Side-chain changes in a nanobody against a Nitrosotalea FxLYD domain-containing protein

The starting design is a nanobody (VHH) of 119 residues that has no reliably defined position on its target, an FxLYD domain-containing protein from Nitrosotalea. The structures and binding effects described here may be plausible, but all are computed and none has been measured.

The target sequence, which may be one domain of the protein, is: MPTFSFSNMTCTEGVGNVLLTGQFNNNDTFYSVIFLKMLIQDKNGNDLATGYGNISDIKPHESKIFHAITRFSGSFSSCTVQVDNVIPK

The starting nanobody is: QVQLQESGGGLVQAGGSLRLSCAASGIISGVEQMAWYRQTPGKQRERIAIIASNGAAAYVDSVKGRFTISRDDAKNTMYLQMNSLIPEDTAVYYCNLHGAAGRLFGFFWGRGTQVTVSS

Backbone model:
Amino acid sequence: MPTFSFSNMTCTEGVGNVLLTGQFNNNDTFYSVIFLKMLIQDKNGNDLATGYGNISDIKPHESKIFHAITRFSGSFSSCTVQVDNVIPK
Amino acid sequence: QVQLQESGGGLVQAGGSLRLSCAASGIISGVEQMAWYRQTPGKQRERIAIIASNGAAAYVDSVKGRFTISRDDAKNTMYLQMNSLIPEDTAVYYCNLHGAAGRLFGFFWGRGTQVTVSS
Repeated sequence: MPTFSFSNMTCTEGVGNVLLTGQFNNNDTFYSVIFLKMLIQDKNGNDLATGYGNISDIKPHESKIFHAITRFSGSFSSCTVQVDNVIPK
Repeated sequence: QVQLQESGGGLVQAGGSLRLSCAASGIISGVEQMAWYRQTPGKQRERIAIIASNGAAAYVDSVKGRFTISRDDAKNTMYLQMNSLIPEDTAVYYCNLHGAAGRLFGFFWGRGTQVTVSS
């Protein structure tokens, strides 16, 4: 079982932005904050934009809905997220 | 858009302290992530401290224990308290914020403030 996992991920284009919404699953200890890094890429894997989000006060075995957002206009192929940094409770 | 203005930089002797401020032109309450970066000539900007809306903070090893990031949402200002400064801390310091709260949308940089630490 991975320490952290993401599920139910959706990227939505807005006016001049991209919003990533998903579920974060904590299979580890209590964290005061999980910092998230979002990446928009083209079909060749080139970075187009970077975004950020976070999750606060997440308990062991808890799942929370999170949002990440970036400023971007144009076409993209993928919209992904990864853990950037964590702060234990 | 949001304008960010750093202040509090300058020349300081090694072992000294400085407090940097980052004033935002808009409301920062609810901004998800604020950070301080620094840059020396010829190198990429390095994120040295990050703070979430709940006040939780993280630091790179080179500044941990010496620098403290904080935010005062009522004053729309973020701070960096820098203690026990060493010549290697000499750099231009930039504030950064990212979020989708109120009028703060996207990824914004300040103009930078020079910190110079003399031996």

Residues are numbered sequentially along each chain, without an antibody numbering scheme. Each candidate is made from, and compared with, the best design so far, called the template.

The first candidate changes Ala52 to Ser and Ala58 to Asp in CDR2, the second of the nanobody's binding loops, and is a poorer predicted binder. Both side chains become more polar, but neither design is placed well enough to link the loss to a contact.

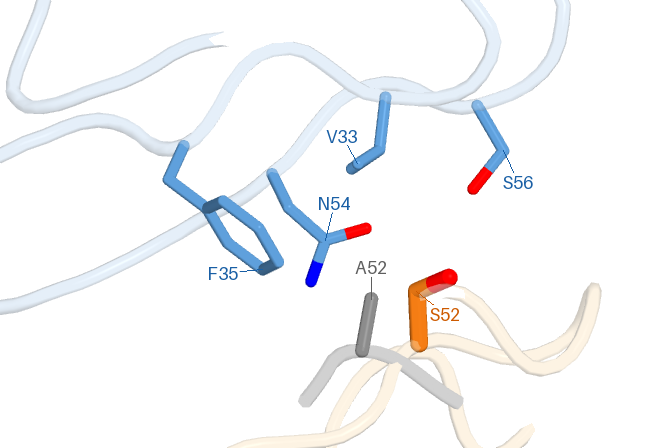
Binder Ala52 to Ser, with the old side chain in gray, the new one in orange, and target Val33, Phe35, Asn54 and Ser56 in blue. Here and below, any dashes link polar atoms that lie close in one sampled model; the text follows the consensus of the predictions, so the two can differ.

Changing Glu32 to Asp in CDR1 and Ile51 to Pro in CDR2 is expected to hurt. The placement remains uncertain. Proline removes a backbone hydrogen-bond donor and may strain the start of CDR2, although its effect cannot be separated from that of the aspartate.

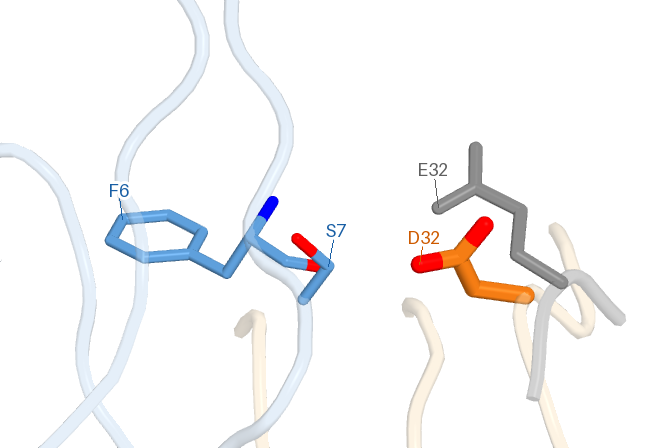
Binder Glu32 to Asp with target Phe6 and Ser7, the old binder superimposed on the new pose.

With Ala52 to Ile and Ala57 to Gly, the nanobody underperforms in silico. CDR2 gains branched bulk at one position and flexibility at the other, but there is no dependable interface from which to read a cause.

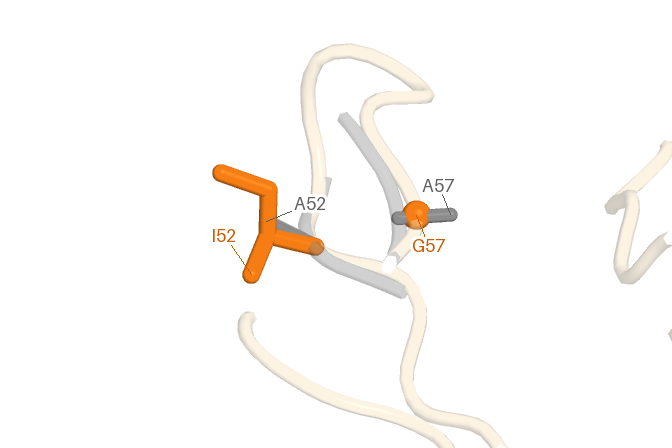
Binder Ala52 to Ile and Ala57 to Gly, the old binder laid onto the new pose, with no target residue near enough to draw.

His98 to Phe, in CDR3, leaves predicted binding about the same. Exchanging a polar ring for a hydrophobic one does not settle the nanobody on the target, and the change is not kept.

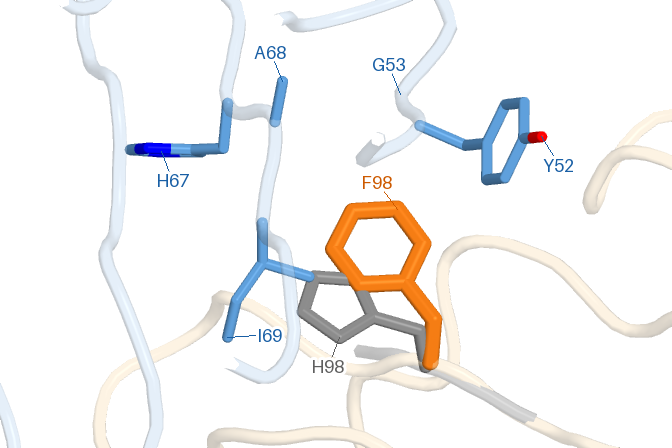
Binder His98 to Phe with target Tyr52, His67 and Ile69, the old binder superimposed on the new pose.

Gln33 to Leu, in CDR1, makes little difference in silico. An amide gives way to a hydrocarbon of similar size, and the binding mode is unresolved with either.

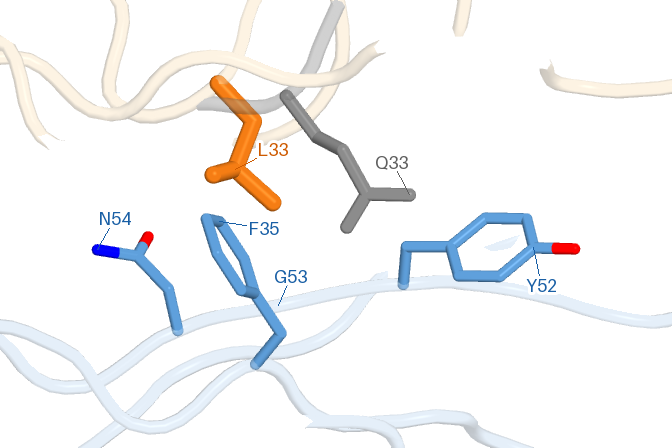
Binder Gln33 to Leu with target Phe35, Tyr52, Gly53 and Asn54.

A candidate carrying Ile50 to Lys and Asn54 to Ser is a poorer predicted binder. It puts a charge in place of one hydrophobic CDR2 residue and shortens a polar one. Without trustworthy contacts, either change could be responsible.

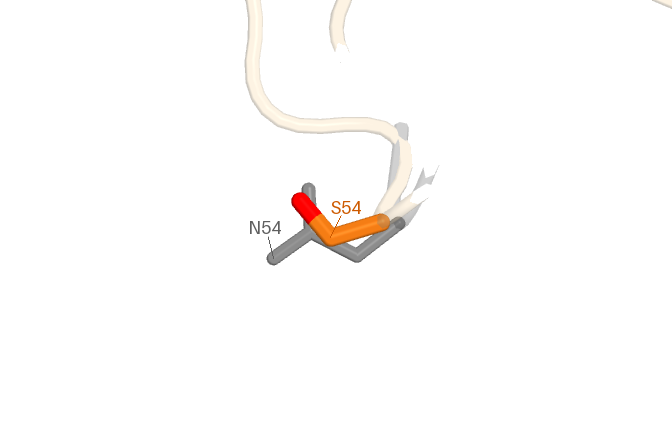
Binder Asn54 to Ser, the old binder laid onto the new pose, with no target residue within drawing range.

Ala52 to Tyr together with Ala57 to Asp is expected to hurt. CDR2 must accommodate a large ring and a negative charge where it had two methyl groups, but the complex is too uncertain to explain the result. The starting design is still the template.

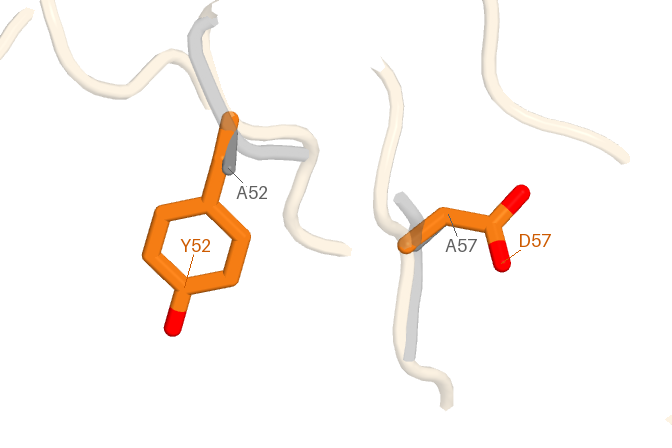
Binder Ala52 to Tyr and Ala57 to Asp, the old binder laid onto the new pose, with no target residue close enough to show.

Changing His98 to Gln and Phe107 to Leu, both in CDR3, gives a better predicted binder, which becomes the template. The nanobody now has a well-defined position on the target's strands. Its Gln98 hydrogen-bonds to the backbone of target Tyr52 and rests against target Ile69, while its Leu107 lies against target Ile69 and Thr70. A flexible amide is well suited to reaching an exposed backbone group, and leucine offers an aliphatic surface to match isoleucine. Phenylalanine at position 98 could not form that hydrogen bond, which may be why it made no difference. Neither new residue is tested alone, however, so the gain belongs to the pair.

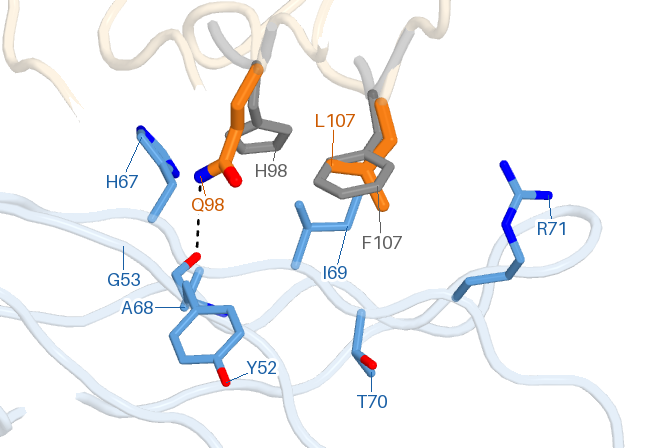
Binder His98 to Gln and Phe107 to Leu with target Tyr52, Ile69, Thr70 and their neighbors, the old binder superimposed on the new pose.

On this template, Ala101 to Gly is expected to be roughly neutral. The CDR3 alanine sits against target His67, whereas glycine only grazes it. The methyl contact therefore seems to contribute little, and the template keeps its alanine.

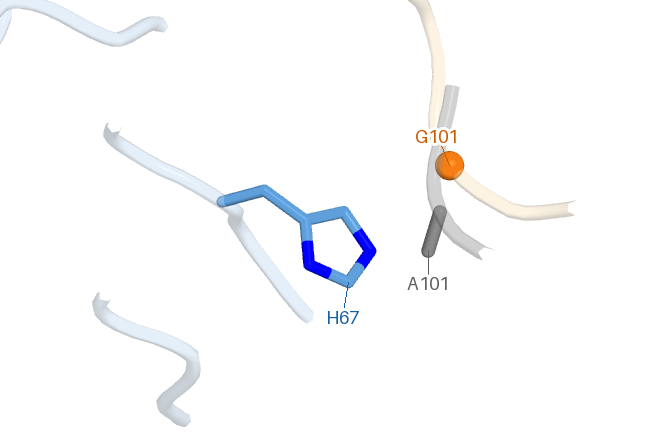
Binder Ala101 to Gly with target His67.

The candidate with Asn54 to Asp and Ala56 to Leu underperforms by a wide margin in silico. In the template, binder Asn54 hydrogen-bonds to the backbone and side chain of target Ser32 and to target Asp57, a loop residue, while binder Ala56 fits against target Val33. After the changes, the nanobody can no longer be placed reliably. Aspartate lacks the amide's donor group and would bring a negative charge up to target Asp57, and leucine may be too large for the space beside target Val33. Either could account for the loss.

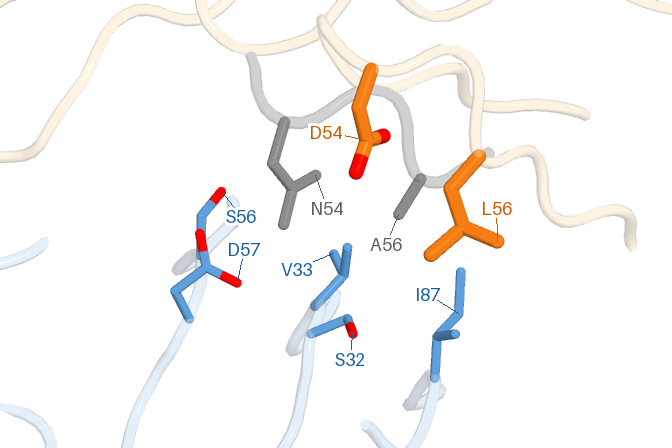
Binder Asn54 to Asp and Ala56 to Leu with target Ser32, Val33, Ser56, Asp57 and Ile87.

Ile50 to Lys combined with Phe105 to Tyr yields a far poorer predicted binder. Both original residues make hydrophobic contacts, Ile50 with target Phe35 and Phe105, in CDR3, with target Leu19 and Ile69. The candidate has no settled binding mode. Burying a charge or a hydroxyl against these nonpolar surfaces is probably costly, though the share of each is unknown.

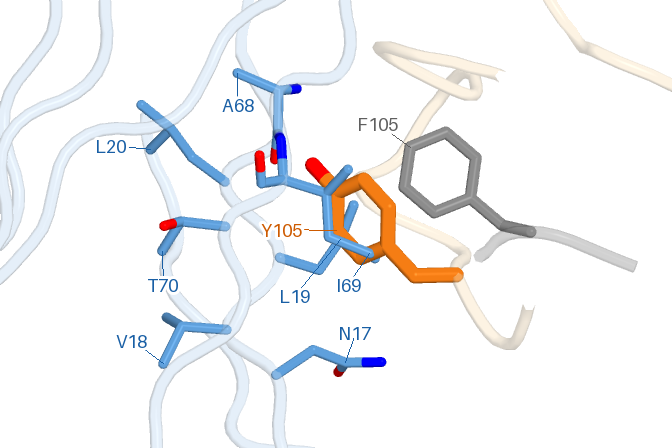
Binder Phe105 to Tyr with target Leu19, Ile69 and nearby residues, the candidate laid onto the template's pose.

Asn54 to Leu, made alone, is expected to hurt. Leucine is close to asparagine in size but cannot form its hydrogen bonds to target Ser32 and Asp57, and the placement becomes uncertain. Since nothing else changes, this suggests that the site needs the polar amide and is not satisfied by a similar shape.

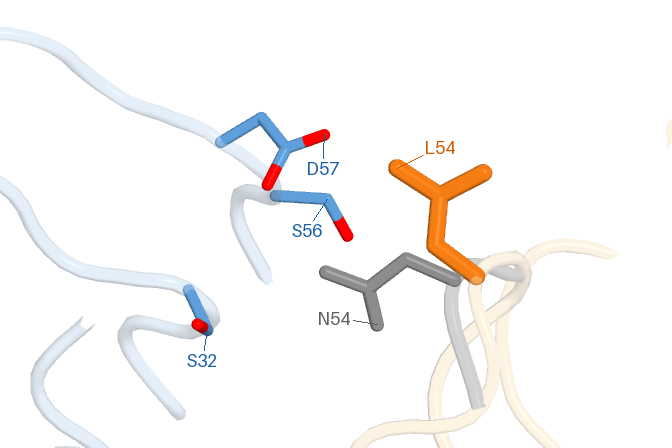
Binder Asn54 to Leu with target Ser32, Ser56 and Asp57.

With Ala52 to Thr and Ala57 to Tyr, the design is a poorer predicted binder. In the template, binder Ala52 only brushes target Val33, Asn54 and Ser56, and binder Ala57 is in similarly faint contact with target Phe35 and Ile87. The larger side chains leave the complex poorly defined. A light contact evidently need not mean there is room to fill, and at least one of these positions may require a small residue.

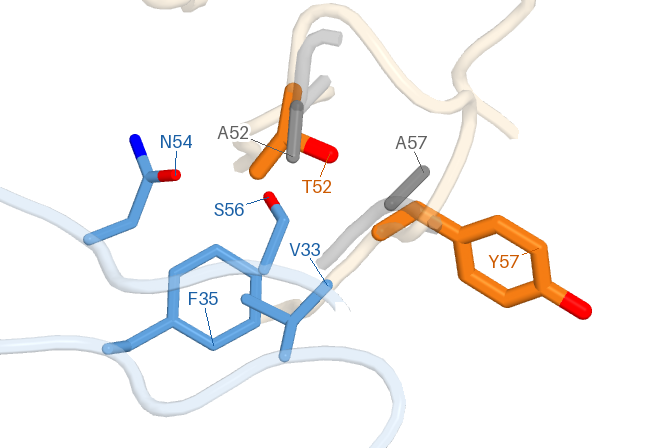
Binder Ala52 to Thr and Ala57 to Tyr with target Val33, Phe35, Asn54 and Ser56.

A candidate with Glu32 to Asp and Arg103 to Gly far outperforms the template in silico and replaces it. Binder Glu32 hydrogen-bonds to target Asn54 through its backbone alone. Asp32 keeps that bond and adds one from its side chain, perhaps because the shorter chain holds the carboxylate at a more suitable distance. At CDR3 position 103, neither arginine nor glycine makes lasting contact with the target, but removing a charge and freeing the backbone could matter indirectly, so neither change can claim the gain. The same aspartate appeared earlier, alongside Pro51, in a poorer predicted binder, which shows how little a paired result says about one member.

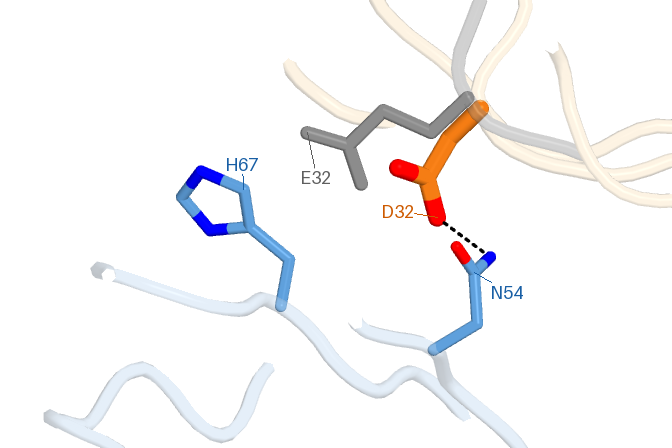
Binder Glu32 to Asp with target Asn54 and His67.

Returning Asp32 to Glu while changing Gln33 to Tyr is expected to hurt. Glutamate retains the backbone bond to target Asn54, but its side chain bonds to target His67 instead. Tyrosine lies against target Tyr52 and gives up the hydrogen bond that Gln33 makes to target Asn54. Binder Gln98 gains bonds to the backbone of target His67 and Ile69, apparently without compensating. One reading is that target Asn54 needs a side-chain partner, and here both binder positions stop providing one.

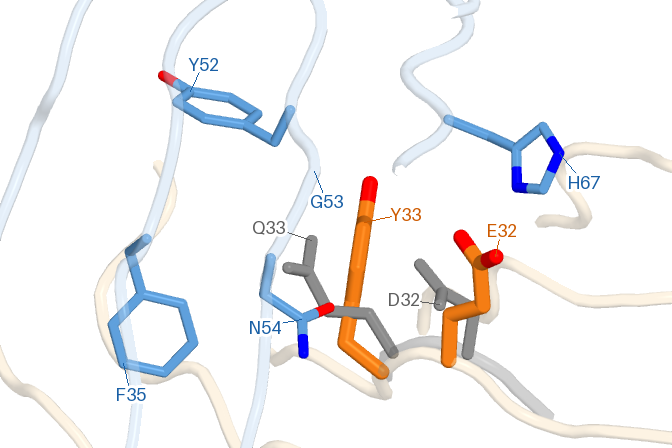
Binder Asp32 to Glu and Gln33 to Tyr with target Phe35, Tyr52, Asn54 and His67.

The single change of binder Asn54 to Ser produces a far poorer predicted binder. The hydrogen bonds to target Ser32 and Asp57 disappear, leaving only glancing contact with those residues and target Ser56. Serine is polar, but it is probably too short to bridge the partners that asparagine reaches. Taken with the leucine result, this implies that both reach and hydrogen bonding matter here.

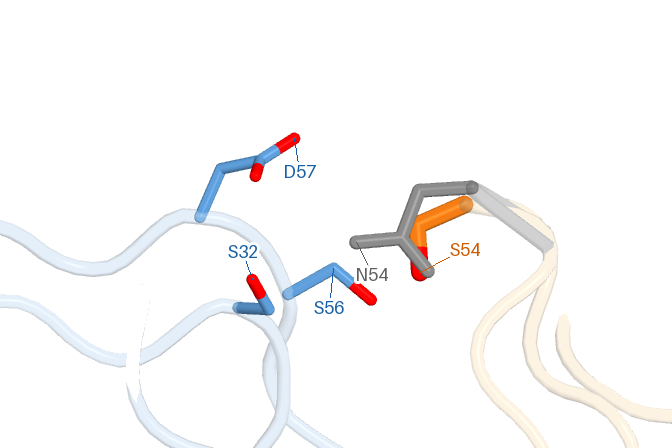
Binder Asn54 to Ser with target Ser32, Ser56 and Asp57.

When Ile50 to Met is paired with Asn54 to Phe, the nanobody underperforms severely in silico. Methionine preserves the contact with target Phe35, although binder Ala52, which lies against that ring in the current template, no longer does so. Phenylalanine rests on target Ser56 and makes none of the bonds to target Ser32 and Asp57. Their loss is the likeliest cause, given the single changes at binder position 54, but methionine may also contribute.

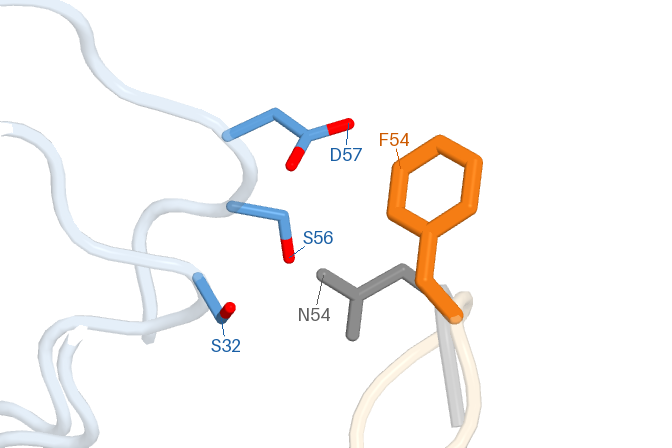
Binder Asn54 to Phe with target Ser32, Ser56 and Asp57.

Gly106 to Phe, in CDR3, is expected to help, and the change is kept. Like the glycine, the new ring only skims target Ile69, so its own contacts do not explain the gain. Elsewhere, binder Gln33 now lies against target Tyr52 and hydrogen-bonds to its backbone, and the side chain of binder Asp32 switches from target Asn54 to His67. Binder Gln98 and Phe105 both lose their packing against target Ile69. Replacing a flexible glycine may restrict the loop and slightly reseat the nanobody. The side-chain bond from Asp32 to target Asn54 also appears dispensable, at least while Gln33 still bonds to that residue.

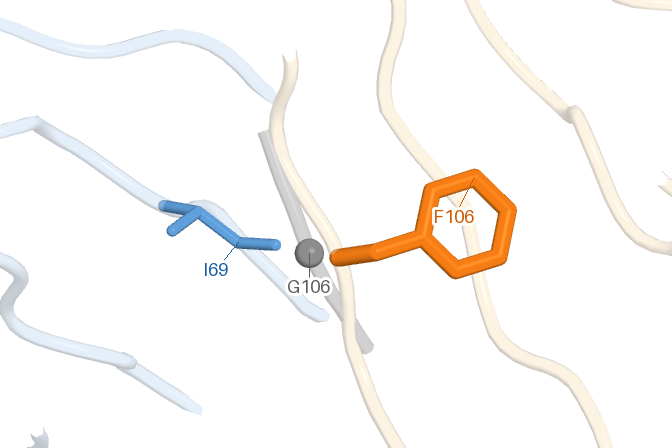
Binder Gly106 to Phe with target Ile69.

This candidate is the best overall, a far better predicted binder than the starting design, with a confidently modelled interface. It carries Glu32 to Asp, His98 to Gln, Arg103 to Gly, Gly106 to Phe and Phe107 to Leu.

Its sequence is: QVQLQESGGGLVQAGGSLRLSCAASGIISGVDQMAWYRQTPGKQRERIAIIASNGAAAYVDSVKGRFTISRDDAKNTMYLQMNSLIPEDTAVYYCNLQGAAGGLFFLFWGRGTQVTVSS

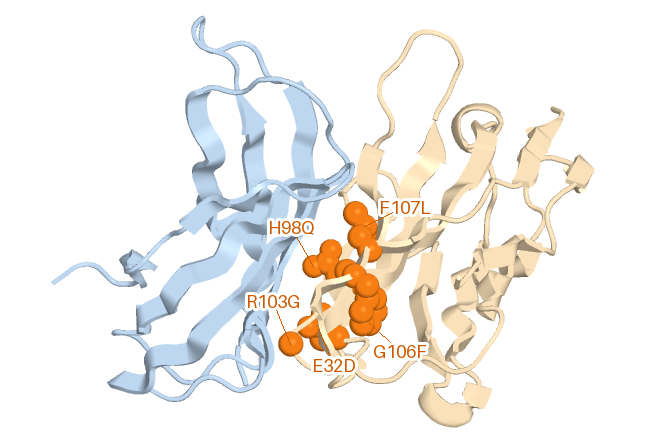
The whole final complex, with the target in pale blue, the binder in pale orange and the side chains that differ from the start as orange spheres.

Against this target, the predictions favor polar side chains of the right length at a few positions. The clearest case is binder Asn54, whose amide bridges target Ser32 and Asp57. Binder Asp32, Gln33 and Gln98 supply hydrogen bonds along the target strand from Tyr52 to Asn54, with Asp32 also reaching target His67, although the support for these residues comes from paired changes.

Around these bonds, the predictions favor hydrophobic surfaces that fit closely. Binder Ile50, Ala52 and Ala58 cover target Phe35, and binder Ala56 meets target Val33. In CDR3, Phe105 lies against target Leu19 and His67, and Leu107 against target Ile69 and Thr70. Phe106 is favored with little direct contact, as is Gly103 in combination with Asp32. The framework also takes part, though it is never varied: Tyr37 and Arg47 contact target Tyr52, Arg47 forms a salt bridge with target Asp84, and Trp109 rests on target Arg71.

The predictions argue most firmly against replacing binder Asn54 with a shorter or nonpolar residue. On the weaker evidence of paired changes, they also disfavor an acid at that position, tyrosine at position 33, larger residues in place of the CDR2 alanines, and added charge or polarity at Ile50 and Phe105.